Recognition of a GNAT family acetyltransferase by a nanobody

The starting design is a 117-residue nanobody set against a GNAT family N-acetyltransferase from Alteromonadales. All structures here are models, and every stated effect on binding is a computed estimate rather than a measurement.

Target: MQTYKEAAIEESDLLTSLVRRAKAHWGYPQEWMEEWKEELTISPSYIASNIVVVLESDKKIVGFFGLELKDGFAYLGHLWIEPSHIGTGLGKLLFAKVCKEALNRGYSTMELVADPNAEGFYRRYGATKIDEVHGSILGTPRVLPRLRLNLKSTNKSLNNDAEKRAF

Starting nanobody: QVQLVESGGGLVQAGGSLRLSCAASGIDSGGFRMAWYRQDPGKQRALVARIRRSGGATYDDSVKGRFTISRDNAKNTVHLQMNSLKPEDTAVYYCNALRSLNNLDYWGQGTQVTVSS

Folding the sequences together gives this model.
Amino acid sequence: MQTYKEAAIEESDLLTSLVRRAKAHWGYPQEWMEEWKEELTISPSYIASNIVVVLESDKKIVGFFGLELKDGFAYLGHLWIEPSHIGTGLGKLLFAKVCKEALNRGYSTMELVADPNAEGFYRRYGATKIDEVHGSILGTPRVLPRLRLNLKSTNKSLNNDAEKRAF
Amino acid sequence: QVQLVESGGGLVQAGGSLRLSCAASGIDSGGFRMAWYRQDPGKQRALVARIRRSGGATYDDSVKGRFTISRDNAKNTVHLQMNSLKPEDTAVYYCNALRSLNNLDYWGQGTQVTVSS
């Protein structure tokens, strides 16, 4: 039923549409969504240059991650779930997958800058806030958490909790 | 570590041309909105030109038709071609890389452009 695969470059538009639906799910103003439109794009070059893994359920894309390998740490650039599948446990499964992928490539830490609406999810599964990233969108101040994970302990925690929730 | 390094500034006579370059490291500039700003002494930085990830460019009215922003994502560089320079164009020019979605806002150290009459 659920399968993982590496994203094909041809899936750029499908992944872009998913990102935009998932971001809009939080109810941001339309003018913010338009301002972010190009940033909410998964380009063919991004897919070719990074580790982009798709989660399919019943032959439909229901989520994906984009993992960016930096000098000294892995960076979680993207983690997205189709809105109709939010709250079904797929986010945790996808997060466990990206943590394992980073571990298999020799990283002990992973960092991300999270949407404030998603901070609780990451912190539940072992991320700690290491900084606040200040900025603005169309003149409105906006503060984002920068989070760090210890990949070994985070992977253990995710596996245990996933087993409990799946039943 | 992110760095934006500007080059190509200098002294030029009015009516002349300069080409500014911004070399990015530590980021893939293709994932950012890139821009040139300039700052006159005692004033705030002002937008000169901006280029979107898709390649669409916008310009301040005072430089339209004279300045051209461009990007070369393969070389991780952004350029500002400045033609028909006027004394009013004298300023420190800064390269900027922005992703407002993630509050990523990087600045170079600036390069001086001086236009003499």

Residues are numbered sequentially along each chain, without an antibody numbering scheme. From the nanobody's CDR2 loop, R53 and S54 hydrogen-bond to E38 in an acidic helical stretch of the target. From CDR3, R99, S100 and L101 gather around target E39, with S100 also reaching W36 and L101 lying against W36 and L40. Nanobody N103 meets a separate surface, the target strands carrying V133 and R142. Each round mutates the running best, initially this design, and is compared with it.

Round 1 makes the mutation F32->Y in CDR1, where the phenylalanine has no lasting contact with the target. Computed binding goes down. The tyrosine finds no partner either, so the contacts leave the loss unexplained.

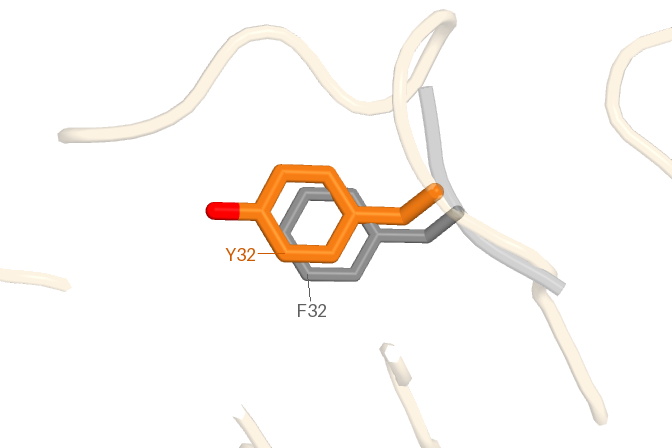
F32->Y has no target residue near enough to draw; close-ups show the old side chain in gray, the new in orange and target residues in blue. Here and below, any dashes link polar atoms that lie close in one sampled model; the description keeps to bonds found in a majority of the models.

Round 2 combines R33->Y in CDR1 with L101->R in CDR3. R33 has no stable contact, while L101 rests on target W36, E39 and L40 and hydrogen-bonds to E39 through its backbone. The predicted loss is large, and the complex cannot be modelled with confidence. A charged arginine may suit the leucine's partly hydrophobic seat poorly, though either mutation could be responsible.

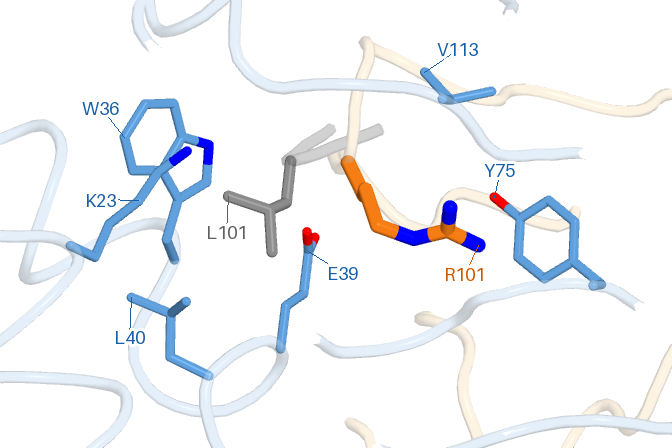
L101->R, overlaid on the earlier pose, with target K23, W36, E39 and L40.

Round 3 tries N102->D in CDR3, replacing an asparagine that only grazes target E39, V113, V133 and L144. Computed binding falls steeply, and no dependable pose emerges. Aspartate is nearly the same shape, so the likely trouble is a negative charge among hydrophobic side chains and near a glutamate.

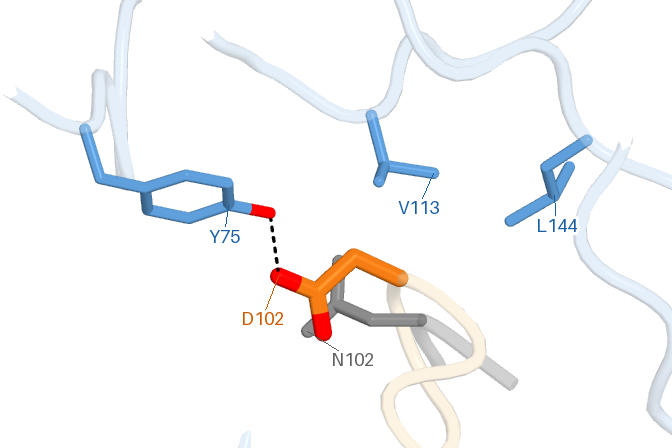
N102->D with target Y75, V113 and L144.

Round 4 brings N103->T. This asparagine hydrogen-bonds to the backbone of target V133 and R142 and lies against V133, H134, G135 and L144. A large predicted loss follows, with the nanobody's placement uncertain. An amide can both donate and accept hydrogen bonds along an exposed backbone, and the shorter, branched threonine probably cannot span the same partners.

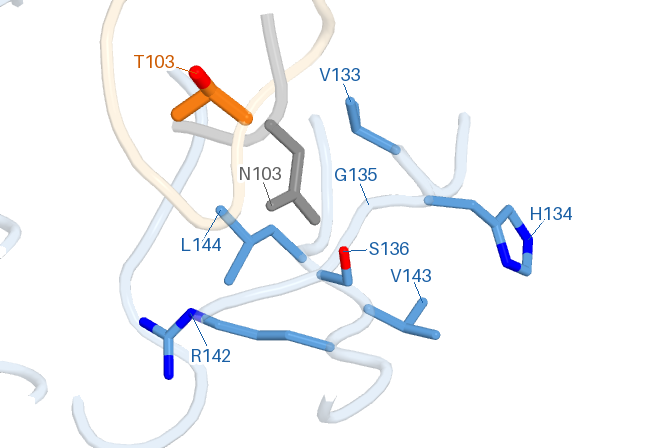
N103->T, overlaid on the earlier pose, with target V133 to S136 and R142 to L144.

Round 5 introduces G31->L at a CDR1 glycine with no persistent target contact. Computed binding goes up sharply, and the variant becomes the running best. The leucine settles against target Y46 and E68. Elsewhere, nanobody G26 gains a backbone hydrogen bond to D71, R53 comes against E39, and R99 leaves E39 for a salt bridge with E68. Leucine likely covers surface that glycine leaves bare, and it may also steady the loop.

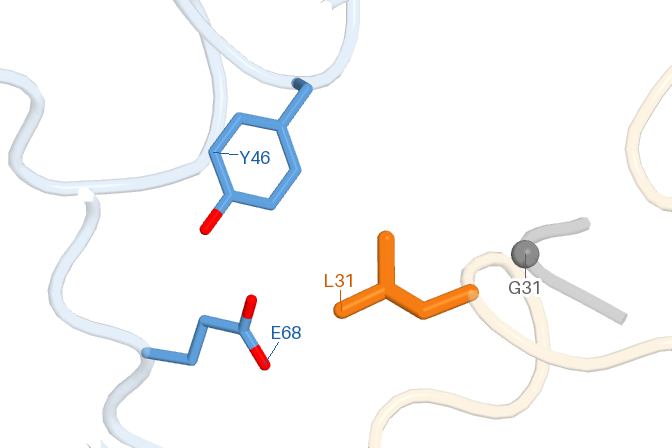
G31->L with target Y46 and E68.

Round 6 pairs R53->L with S100->I. R53 bonds through its backbone to target E38 and leans on E39, while S100 hydrogen-bonds to E39 through both backbone and side chain. The result is a predicted gain, and both mutations join G31->L in the running best. The backbone bonds survive, L53 lies against E38 and E39, and I100 rests on W36. Nanobody R33 now forms a salt bridge with E35 and a hydrogen bond to its backbone, and R52 forms a salt bridge with E38. Nonpolar packing and better placed arginines plausibly outweigh the lost serine bond, but neither mutation can be credited alone.

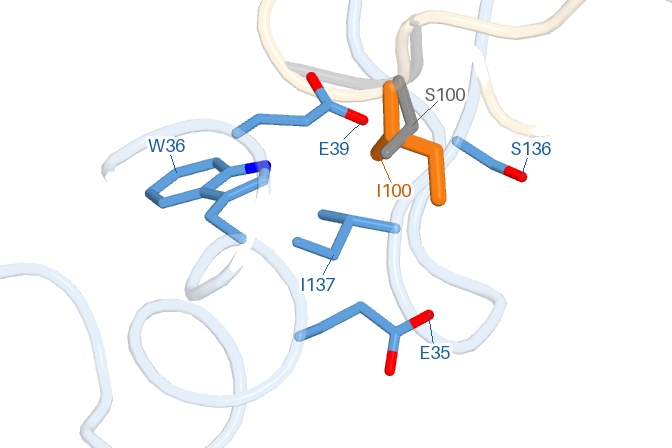
S100->I with target E35, W36, E39, S136 and I137.

Round 7 tests I27->M and L101->Y. I27 in CDR1 brushes target K70, and L101 now sits among K23, W36, E39 and L40. Computed binding drops heavily, leaving no reliable model of the complex. Tyrosine may be too bulky for the leucine's niche, although the methionine's share is unknown.

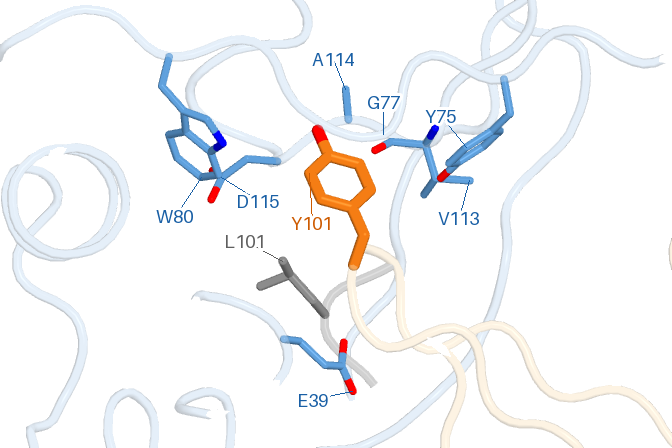
L101->Y, overlaid on the earlier pose, with target E39, Y75, W80 and V113.

Round 8 joins D28->S to N102->T. D28 in CDR1 makes only glancing contact with target K70, whereas N102 now lies against V113 and hydrogen-bonds to its backbone. The pair gives a large predicted loss and an unresolved pose. Losing the aspartate could weaken an attraction to the lysine or reshape CDR1, but this round cannot separate the two mutations.

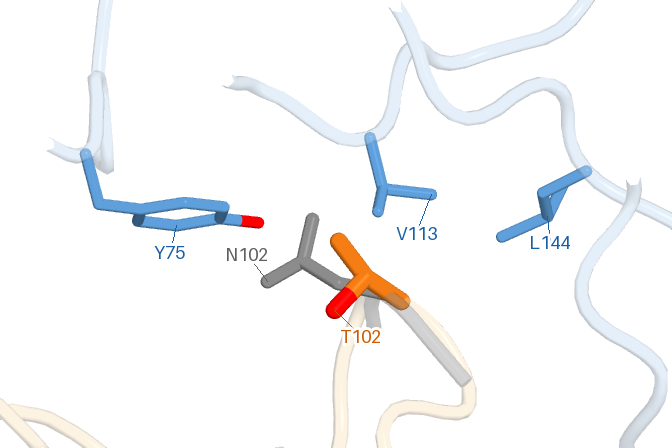
N102->T, overlaid on the earlier pose, with target Y75, V113 and L144.

Round 9 puts R33->Y together with N102->T, changing the arginine that holds target E35 and the asparagine bonded to V113. Computed binding goes down a long way. The nanobody shifts, Y33 scarcely reaches E35, and T102 touches V113 without the hydrogen bond. Nanobody G26, L31 and L104 lose their contacts with D71, E68 and Y75, respectively. Tyrosine cannot replace a salt bridge, which may be what unsettles the wider interface.

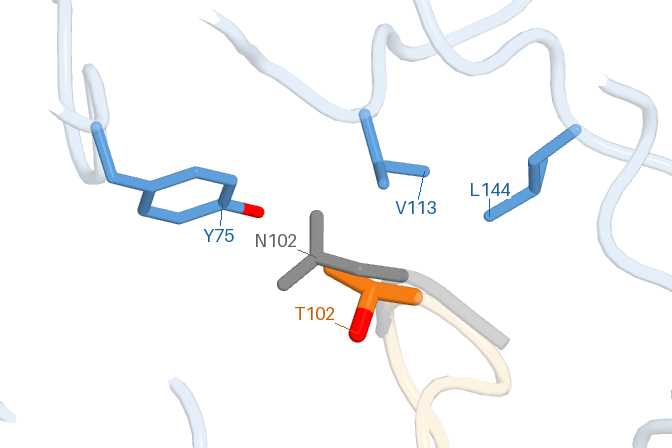
N102->T with target Y75, V113 and L144.

Round 10 applies D28->S and R33->Y, removing the charges next to target K70 and E35. Again the predicted loss is large, and no trustworthy pose is found. The missing salt bridge is a plausible cause, though the serine may contribute.

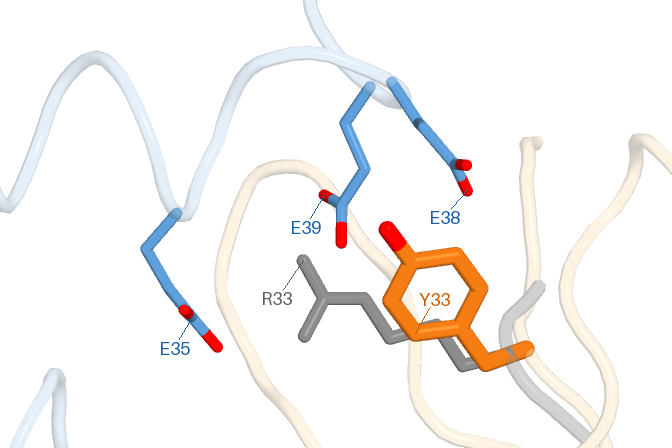
R33->Y, overlaid on the earlier pose, with target E35, E38 and E39.

Round 11 makes I27->T and Y106->V at two marginal contacts, I27 near target K70 and Y106 of CDR3 near R146. Computed binding falls sharply, and the arrangement of the complex is in doubt. Such light contacts do not account for the drop; one or both residues may support the shape of the loops.

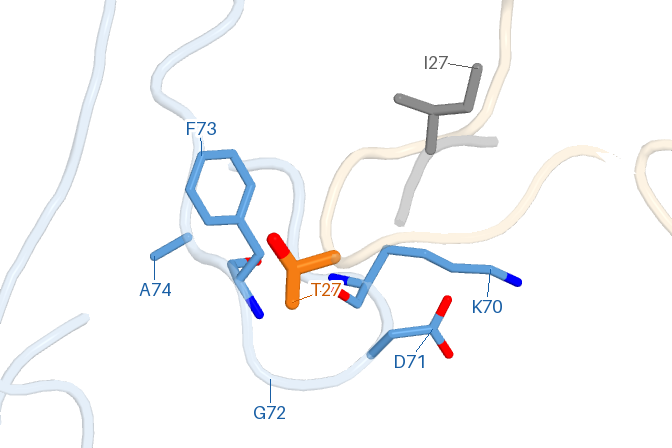
I27->T, overlaid on the earlier pose, with target K70, D71 and F73.

Round 12 couples T58->E, at a CDR2 position with no regular target contact, with N102->T at the residue bonded to target V113. Computed binding is essentially unchanged, and the running best stays. E58 remains clear of the target, and T102 keeps the packing on V113 but loses the hydrogen bond. New contacts of nanobody Q1 with F73, I100 with E35 and L104 with V113 may compensate.

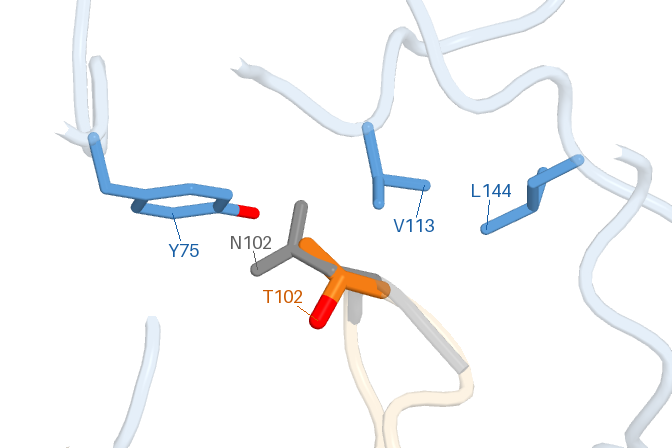
N102->T with target Y75, V113 and L144.

Round 13 takes N102->T alone, again replacing the asparagine at target V113. Computed binding holds about level, and the mutation is not carried forward. Threonine packs on V113, and the extra I100 and L104 contacts reappear. The asparagine's hydrogen bond thus seems dispensable when another small, neutral residue fills the space. By inference, the losses in rounds 8 and 9 owe more to D28->S and R33->Y.

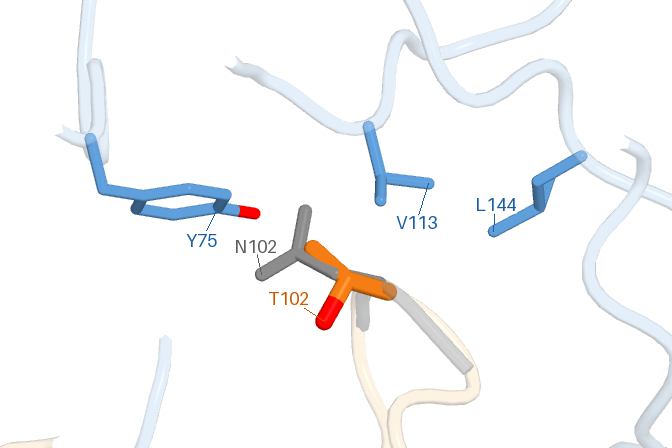
N102->T on its own, with target Y75, V113 and L144.

Round 14 combines R33->I with L101->D, altering the partner of target E35 and the leucine among K23, W36, E39 and L40. A large predicted loss results, with no convincing pose. Either change could suffice, since isoleucine cannot form the salt bridge and aspartate brings negative charge to a partly hydrophobic site beside E39.

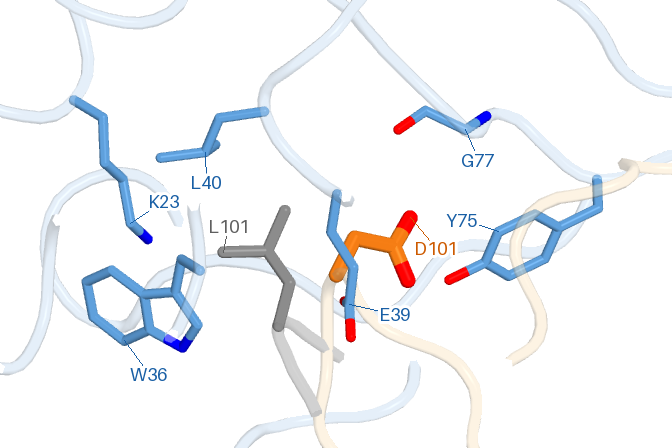
L101->D, overlaid on the earlier pose, with target K23, W36, E39 and L40.

Round 15 tries I100->L and N103->W. I100 rests on target W36 and bonds through its backbone to E39, while N103 bridges the backbones of V133 and R142. Computed binding goes down. L100 touches W36 and E39, but the backbone bonds from positions 100 and 101 to E39 disappear, as does L31's contact with E68. W103 spreads over V133 to S136 and bonds to the backbone of H134, giving up the asparagine's bonds. The broad ring may only partly repay the lost hydrogen bonds, though the blame cannot be divided between the mutations.

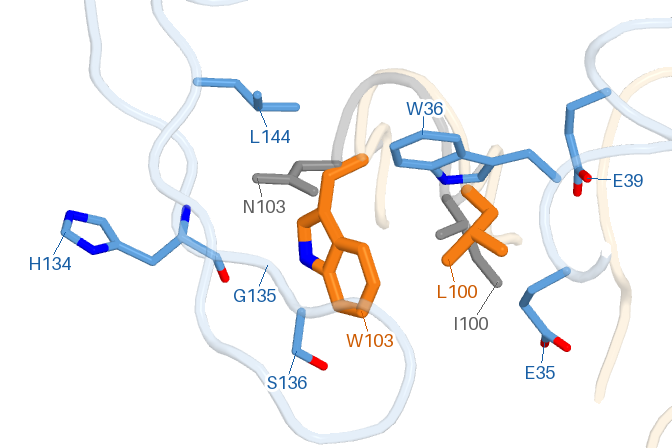
N103->W and I100->L with target W36, E39, H134, G135 and S136.

Round 16 makes L53->Y, where the leucine lies against target E38 and E39 and bonds to E38 through its backbone. The predicted loss is large. Tyrosine keeps the E38 contacts and adds a hydrogen bond to the backbone of T41, but no longer touches E39. Nanobody R33 loses its bond to the E35 backbone, and L104 leaves Y75. The rigid ring probably disturbs a fit that leucine and the flexible arginine both allow.

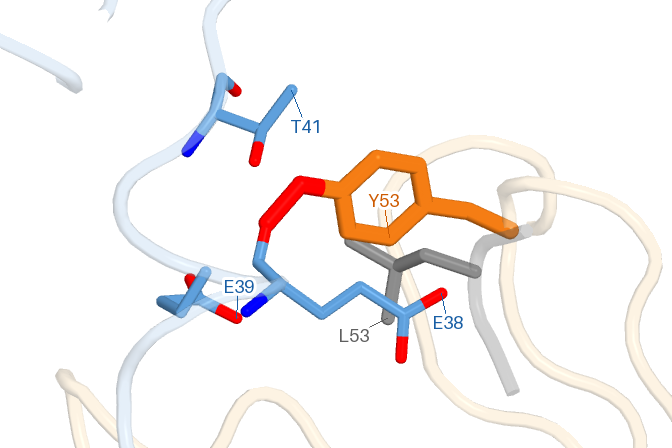
L53->Y with target E38, E39 and T41.

Round 17 pairs R52->N with L104->V. R52 packs against target E38 and forms a salt bridge with it, and L104 rests on Y75. Computed binding declines steeply. N52 hardly reaches E38, and V104 has no lasting contact. Nanobody R99 gains a bond to the E39 backbone and I100 touches E35, but G26 and L31 lose their holds on D71, Y46 and E68. Both replacements seem too short for their partners, and their separate costs are unknown.

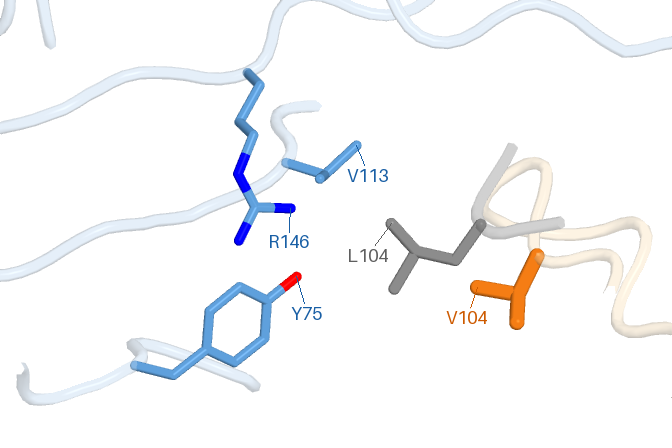
L104->V with target Y75, V113 and R146.

The best design overall is that of round 6, carrying G31->L, R53->L and S100->I. Its computed binding is far above that of the start, and its interface is modelled with confidence.

Final nanobody: QVQLVESGGGLVQAGGSLRLSCAASGIDSGLFRMAWYRQDPGKQRALVARIRLSGGATYDDSVKGRFTISRDNAKNTVHLQMNSLKPEDTAVYYCNALRILNNLDYWGQGTQVTVSS

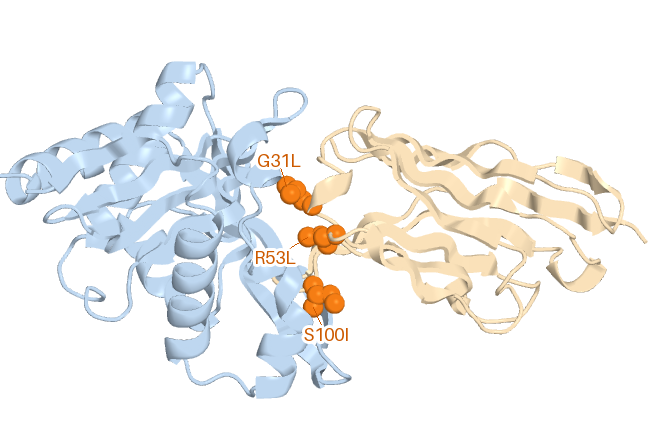
The final complex, with the target in pale blue, the nanobody in pale orange and the side chains that differ from the start as orange spheres.

Against this target, the predictions favor long, positive side chains facing the glutamates: nanobody R33 at E35, R52 at E38 and R99 at E68. Around them they favor aliphatic packing, with L31 on Y46 and E68, L53 on E38 and E39, I100 on W36, L101 beside W36 and L40, and L104 on Y75. Of these, only positions 31 and 53 are changed in isolation, so the other preferences are less certain. Hydrogen bonds complete the modelled fit, from nanobody S54 to E38, from the backbone at 26, 53, 100 and 101, and from N103 to the target backbone at V133 and R142. Position 102 accepts a small neutral residue, asparagine or threonine.

The predictions disfavor aspartate at nanobody position 102, threonine at 103 and tyrosine at 53 or 32. Evidence from paired mutations also argues against replacing R33, R52 or L101, and for caution with I27, D28 and Y106, even though these three make little contact with the target.